The target was Enhancer of rudimentary homolog from the mojavensis species complex.

Target sequence: MPHIIVLLQSTHHWASRTYLEYESIDDCMDALCRIFEGFMRLKNLYVDNKNYLLELFNFLDTLEDISCVVMQGDSNMYTPHNKLWIKEQLFLRLDRLDCDGMGY

Starting antibody Fv, numbered sequentially along each chain: VH: QVQLQQSGPGLVKPSQTLSLTCGISGDSITSDDITWNWLRQSPSRGLEWLGRTYYDGGWYNDYAVSMKSRITINPDTSRNQFSLQLNSVTPEDTAVYYCARGSLGSNAGVLWAFDVWGRGTLVTVSS VL: QSVLTQPPSASGTPGQRVTISCSGSSSNSGGRAINWYQQVPGKPPKLLIYYSSSRPSGVSDRFSGSKSGTSASLAISGLQSEDEADYYCEAFDGSQSSSVFGGGTKLTVL

Structure prediction before any mutation:
Amino acid sequence: MPHIIVLLQSTHHWASRTYLEYESIDDCMDALCRIFEGFMRLKNLYVDNKNYLLELFNFLDTLEDISCVVMQGDSNMYTPHNKLWIKEQLFLRLDRLDCDGMGY
Amino acid sequence: QVQLQQSGPGLVKPSQTLSLTCGISGDSITSDDITWNWLRQSPSRGLEWLGRTYYDGGWYNDYAVSMKSRITINPDTSRNQFSLQLNSVTPEDTAVYYCARGSLGSNAGVLWAFDVWGRGTLVTVSS
Amino acid sequence: QSVLTQPPSASGTPGQRVTISCSGSSSNSGGRAINWYQQVPGKPPKLLIYYSSSRPSGVSDRFSGSKSGTSASLAISGLQSEDEADYYCEAFDGSQSSSVFGGGTKLTVL
């Protein structure tokens, strides 16, 4: 069973609703970064390293909706989380990667 | 220029409820990527985060684990303010209480920080 | 789970460079982005440094921050008498959606 399920709607059309499943919060946050970077490449845009997090957040804000559900321990029950929670987890993930020696 | 105006009584008897209010000017309580926080400061405990409220398609609260059984933070959109209620107070709750705006990554140039603070309200819990 | 440890005091003379450390007690999450606040007696805290090394608009470039591993430092160059204050570090704990503060450092300007 997936640990986290992201629910997103990319445009105003209800048919643009989809979901993504991941085995960990870290995998999910890494995948959201890859989706953002892929979107920027399709637009022939370069993401400035100094503004990466702000541009990632702006990308998330272009979606009509994004939320997720996260498994509670080893149960079959899931806790819902909103876009702000996702932004917090992205911030923390990127900060950990930066602090683990990427700044040297 | 965002400003926070605190109000509420400075003296509360043990076992009663501490109630404070924080008014917001220069910003909206429903602003994106903003959280509205209560903190306190005492000589014995230093600075402690108590909890927050914020709007993200609906209202959400997060509370410090140590406070969850006694604390309530409520937004009031019509008055552009938010409140703190802390039940069953003891002398250990004597502190200066602050409200603060938390910025979570925005065009405001501050990320993941308490960038605006109220002036503080000394609340003494004494019989 | 997280405790931020600061020295309880620091001192310097005008013009000197002073550093204040902030270290985490947990190694399982790696380092965290650290914010720094200045509190002049009788006033609320004021944001000095966010995201470990960034300065808000209006904060003097005499203040700088750095981070290495689970430890962060605030540096104050060209020390002035008005820098006499308490300094706090702070980090967000994503596991509890909460903020944790260090115990504070009282800076005395001799």

All structures and binding outcomes below were computed, and none was measured.

Round 1 tested VH W112F + VL G31S. In CDR-H3, VH W112 had packed against target F57, K87, E88 and F91, while VL G31 in CDR-L1 had grazed target D95, R96 and C99. The pair was predicted to strengthen binding and became the current lead. VH F112 kept all but the K87 contact, VL S31 lay lightly against target F91, L92 and D95, and VH V110 replaced VH L111 on target L53. The smaller ring may have fitted better, but neither substitution was tested alone.

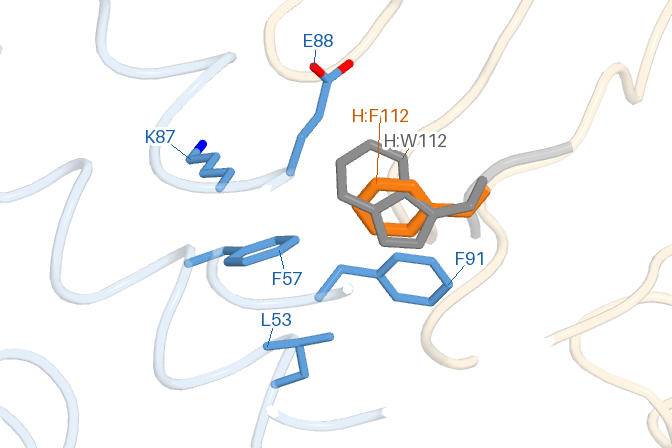
VH W112F with target L53, F57, K87, E88 and F91, showing the old side chain in gray, the new one in orange and target residues in blue. Here and below, any dashes link polar atoms that lie close in one sampled model; some don't hold up in repeat predictions, and the text doesn't count them.

Round 2 introduced VL G94S at a CDR-L3 glycine that brushed target Q89 and L92. With it present, the modelled hold on the target loosened greatly, and the lead was kept. The serine brushed only L92, and VH D33 stopped packing against target K87. The loop may have needed glycine's small size or backbone freedom.

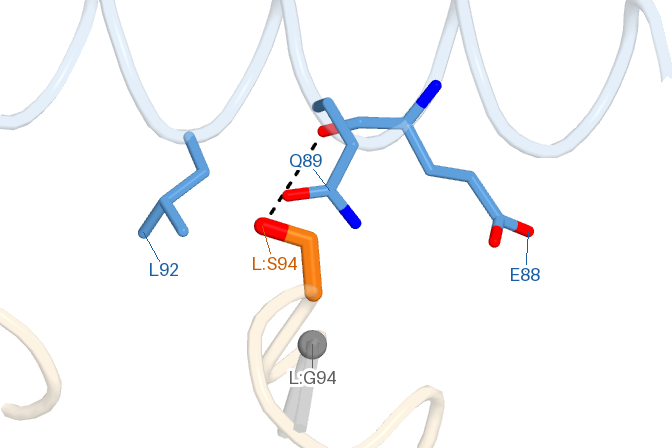
VL G94S with target E88, Q89 and L92.

Round 3 tested VH D33S in CDR-H1, where the aspartate formed a salt bridge with target K87 but also lay near the like-charged target D61. The variant probably bound less well, according to the prediction, and was dropped. The serine hydrogen-bonded to K87, and VH D32 gained a salt bridge with target K83. The original charge pair was apparently worth more than these contacts and the relief of repulsion.

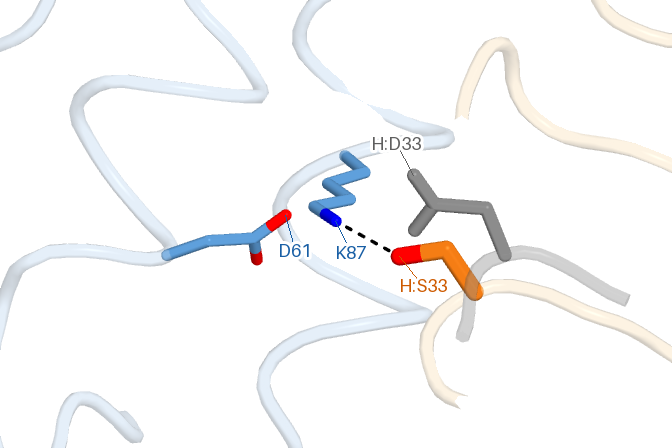
VH D33S with target D61 and K87.

Round 4 introduced VL G30S at a CDR-L1 position in slight contact with target L92. The variant was expected to associate more readily than the current lead and replaced it. The serine made the same slight contact, but nearby VL R32 gained a salt bridge with target D100. The benefit was plausibly indirect, with a less flexible loop positioning the arginine.

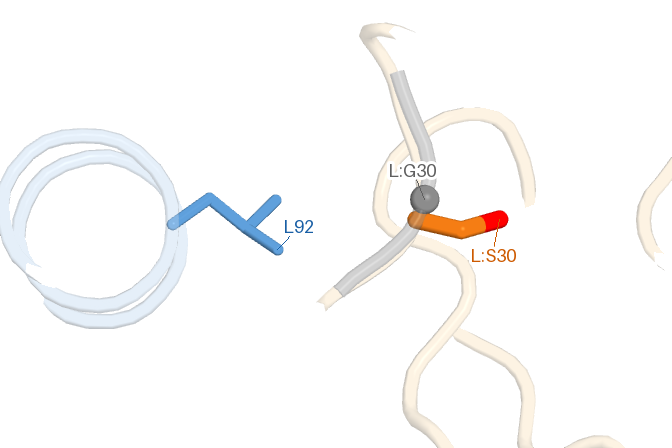
VL G30S with target L92.

Round 5 combined VH D56L + VL A33L. In CDR-H2, VH D56 had packed on target N82 and hydrogen-bonded to the backbone of target K83 and L84, while VL A33 in CDR-L1 made a backbone hydrogen bond to target D95. Here predicted binding fell sharply, and both were discarded. VH L56 touched N82 and K83 but lost the hydrogen bonds. VL L33 kept its bond and added packing on target F91 and D95, while VH F112 left target F57. Losing a polar anchor at the start of a target helix was a plausible cause, although the effects were not separated.

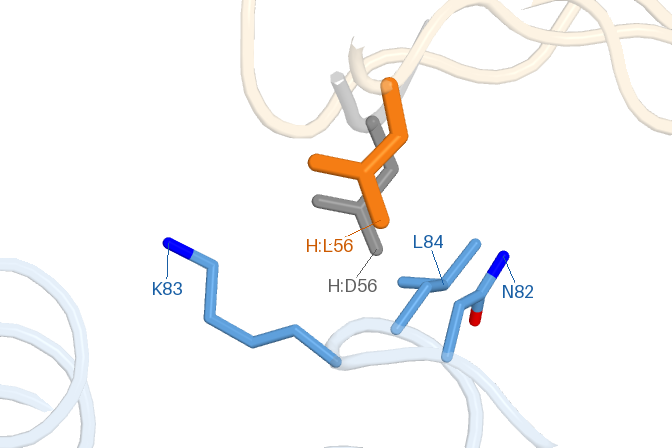
VH D56L with target N82, K83 and L84.

Round 6 tested VH F112Y, adding a hydroxyl to the ring that rested on target F57, E88 and F91. The substitution weakened computed binding and was not kept. The tyrosine retained E88 and F91 but lost F57, which VH L104 now touched. Together with round 1, this suggested that the site suited a compact, wholly nonpolar ring.

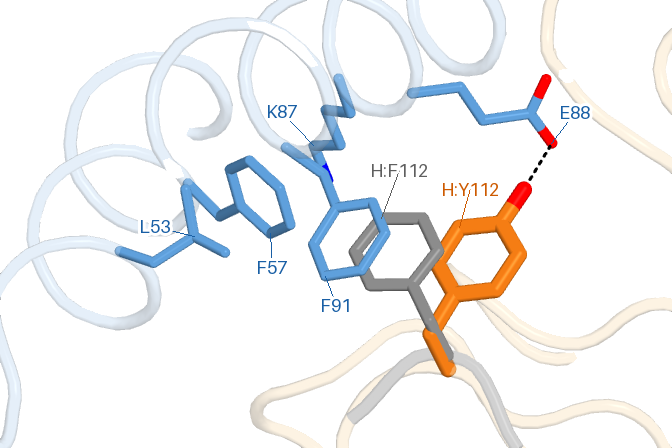
VH F112Y with target L53, F57, K87, E88 and F91.

Round 7 combined VH D56L + VL G94R, replacing the aspartate bonded to the target K83 and L84 backbone and the glycine beside target Q89 and L92. With both present, the predicted hold was much looser, and the lead stood. VH L56 again lacked the hydrogen bonds. VL R94 packed on L92 and paired with target D26, but approached the like-charged target R96. Meanwhile, VL N28 lost its backbone hydrogen bond to R96 and VL R32 its salt bridge with target D100. Either substitution could have been responsible.

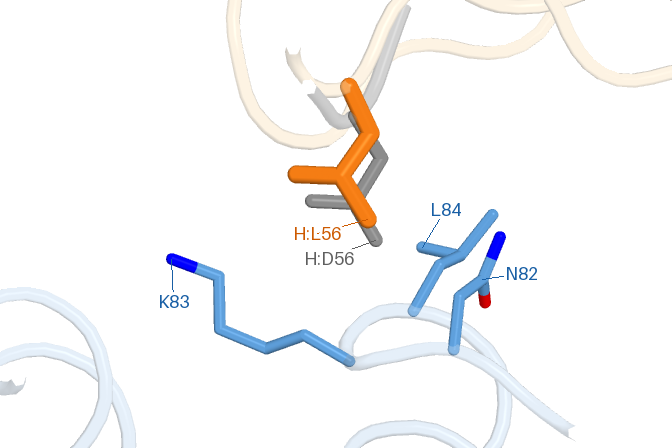
VH D56L with target N82, K83 and L84.

Round 8 introduced VH G105V at a CDR-H3 glycine that only skimmed target L54. The variant was predicted to bind better and became the current lead. The valine packed against target L54 and F57, while VH T35 gained contact with target L84 and VH V110 with target F91. The branched side chain probably covered hydrophobic surface that glycine had left open.

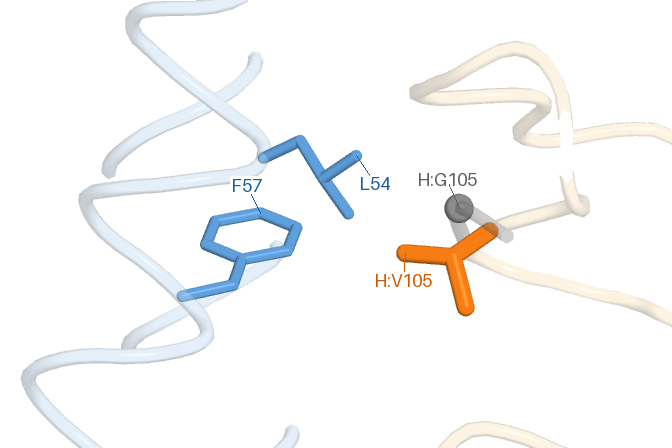
VH G105V with target L54 and F57.

Round 9 tested VH A108E at a CDR-H3 position with no persistent target contact. The variant was expected to associate about as readily as the current lead, which was retained. The glutamate also found no steady partner, and its charge presumably faced solvent.

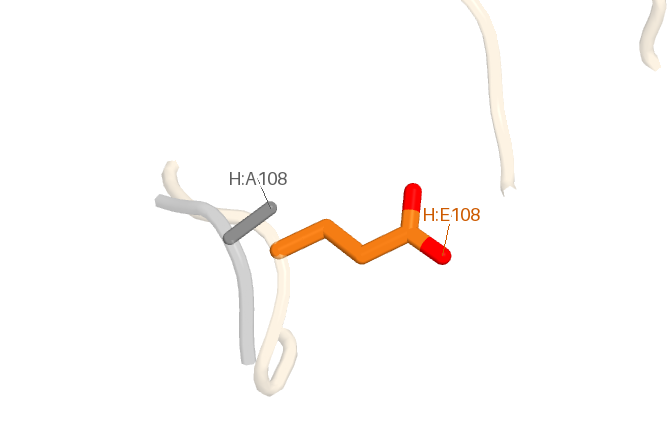
VH A108E, with no target residue near enough to draw.

Round 10 introduced VL Y51F in CDR-L2, where the tyrosine lay against target F91. Here modelled binding held roughly steady, and the substitution was not adopted. The phenylalanine kept F91 and also reached target Y104, while VH V110 gained target F57. The ring appeared to matter more than its hydroxyl, and the added contacts brought no clear benefit.

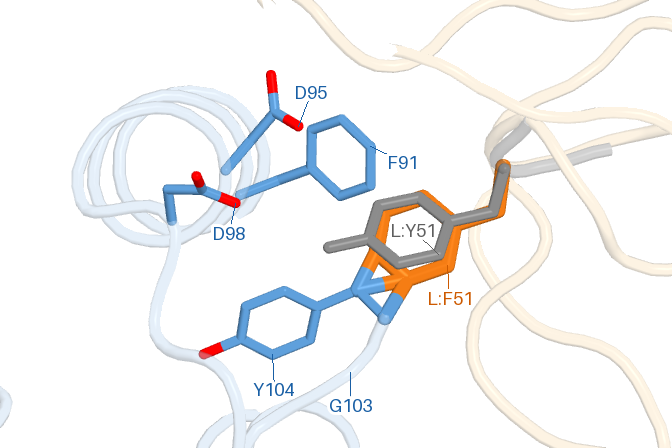
VL Y51F with target F91, D95, D98, G103 and Y104.

Round 11 combined VH A108E + VL Q96R, the latter in CDR-L3. Neither original residue touched the target consistently. The pair left predicted binding essentially as it was and was not carried forward. Both new side chains remained without steady contacts, suggesting that charge away from the interface mattered little.

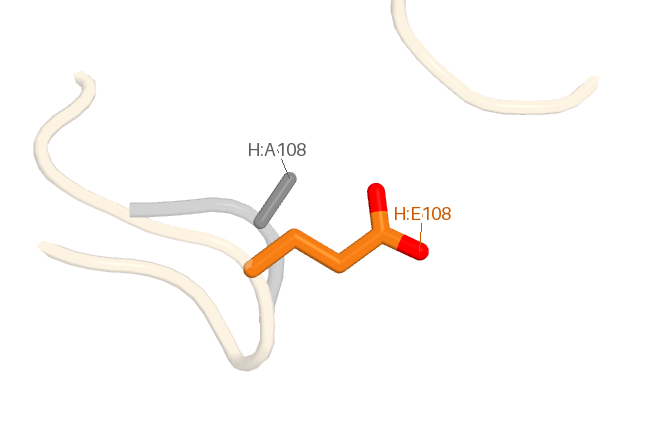
VH A108E, with the target too distant to be drawn.

Round 12 tested VH Y54R + VL S31D. In CDR-H2, VH Y54 had hydrogen-bonded to target N82 and packed on it and target L84, while VL S31 lightly touched target F91, L92 and D95. With these substitutions, the computed hold loosened severely, and the lead was unchanged. No reliable binding arrangement emerged, so contacts could not explain the result. An arginine beside L84 or an aspartate near D95 might each have been unfavorable.

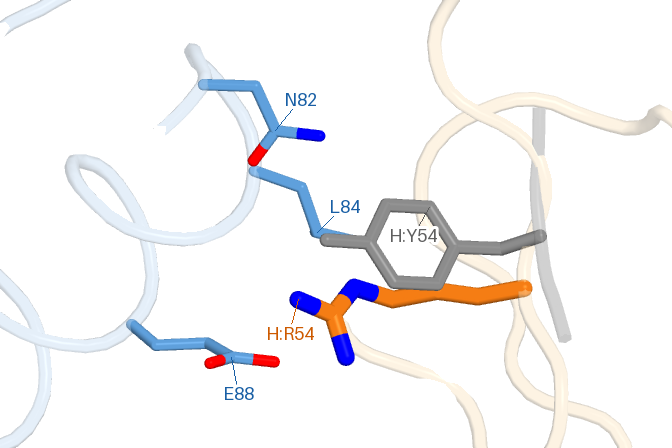
VH Y54R with target N82, L84 and E88.

Round 13 combined VH D33K + VH Y54I, replacing the salt-bridge partner of target K87 and the tyrosine on target N82 and L84. The variant was predicted to bind far worse and was discarded. Its position on the target was too uncertain to assign contacts. In principle, lysine would repel K87 and isoleucine could not supply a side-chain hydrogen bond to N82, but their shares of the loss were unknown.

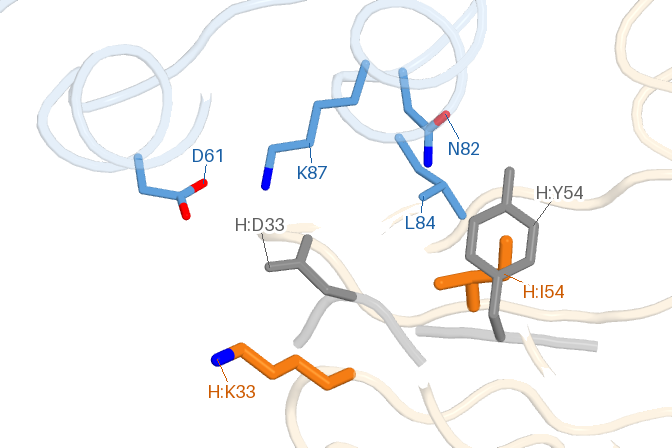
VH Y54I and VH D33K with target D61, N82, L84 and K87.

Round 14 introduced VL G94P. In the current lead, this glycine made a backbone hydrogen bond to target Q89. The variant was expected to associate much less readily and was set aside. Proline kept the bond and packed on target E88 and L92, but VL F92 lost target L92 and VL N28 lost its bond to target R96. As with serine and arginine, contacts elsewhere suffered, consistent with a loop that depended on glycine.

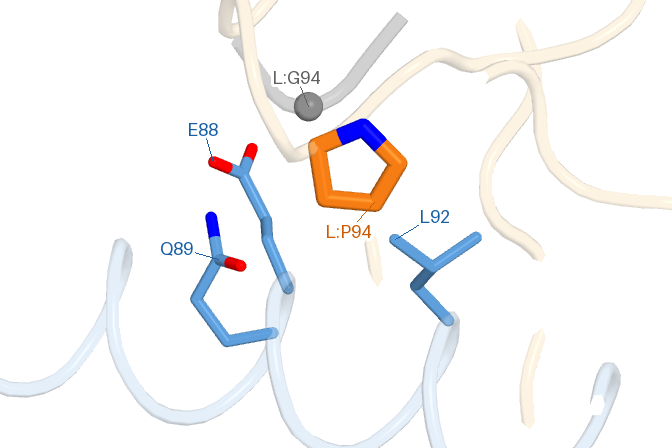
VL G94P with target E88, Q89 and L92.

Round 15 tested VH Y54N, again replacing the tyrosine on target N82 and L84. Here predicted binding stayed about level, and the lead was retained. The asparagine preserved the N82 hydrogen bond and L84 packing. VH Y60 gained contact with target H81, while VH D56 lost its bond to the L84 backbone. An aromatic ring therefore seemed dispensable when a smaller polar residue made similar contacts.

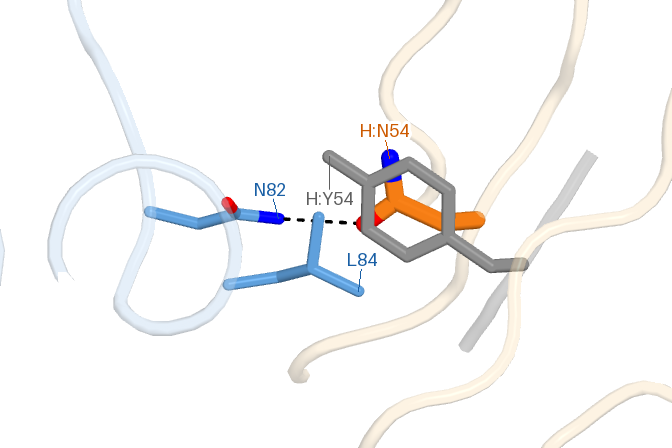
VH Y54N with target N82 and L84.

Round 16 introduced VH L104A in CDR-H3, where the leucine packed against target L84 and K87. The substitution greatly weakened modelled binding and was not kept. Alanine made no steady contact, and the binder shifted on the target. VH D33 lost its salt bridge with K87 and VH T35 left L84, which new packing by VH A108 and VH V110 did not offset. The leucine's bulk had probably helped to seat the binder.

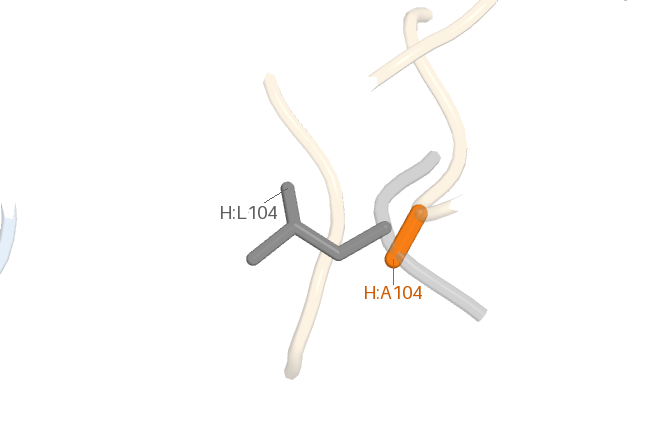
VH L104A, with the previous binder superimposed on the new pose and no target residue near enough to draw.

The best design was the lead from round 8, carrying VH G105V + VH W112F + VL G30S + VL G31S. It was predicted to bind far better than the starting design, with a confidently modelled interface.

Final sequence: VH: QVQLQQSGPGLVKPSQTLSLTCGISGDSITSDDITWNWLRQSPSRGLEWLGRTYYDGGWYNDYAVSMKSRITINPDTSRNQFSLQLNSVTPEDTAVYYCARGSLVSNAGVLFAFDVWGRGTLVTVSS VL: QSVLTQPPSASGTPGQRVTISCSGSSSNSSSRAINWYQQVPGKPPKLLIYYSSSRPSGVSDRFSGSKSGTSASLAISGLQSEDEADYYCEAFDGSQSSSVFGGGTKLTVL

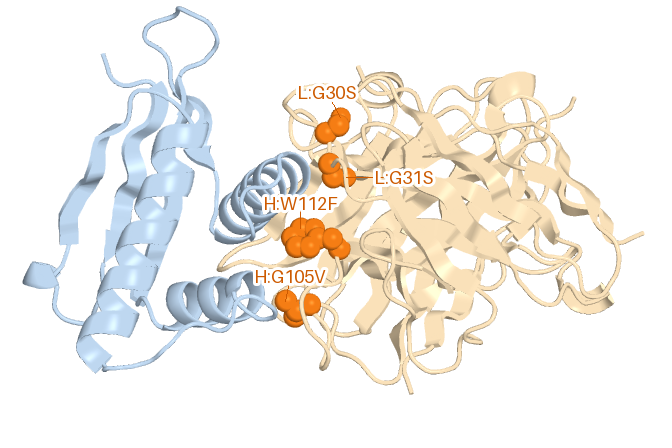
The final complex, with the target in pale blue, the binder in pale orange and side chains that differ from the start as orange spheres.

Overall, the predictions favored nonpolar CDR-H3 side chains over target L53, L54, F57, L84 and F91: leucine at VH 104, valine at VH 105 alongside the untested VH V110, and phenylalanine rather than tyrosine at VH 112. Around this core they favored an acidic VH 33 facing target K87, and hydrogen-bonding residues at VH 54 and probably VH 56 for target N82 and the K83 and L84 backbone. On the light chain, they favored glycine at VL 94, serine at VL 30 and possibly VL 31, and accepted either tyrosine or phenylalanine at VL 51. Salt bridges from VH R52, VL R32 and VL K67 to target E88, D100 and D95, respectively, completed the model but were not tested directly. The changes to avoid were replacing VL G94, shortening VH L104 and giving up the K87 charge pair, while adding charge at positions away from the target offered no predicted gain.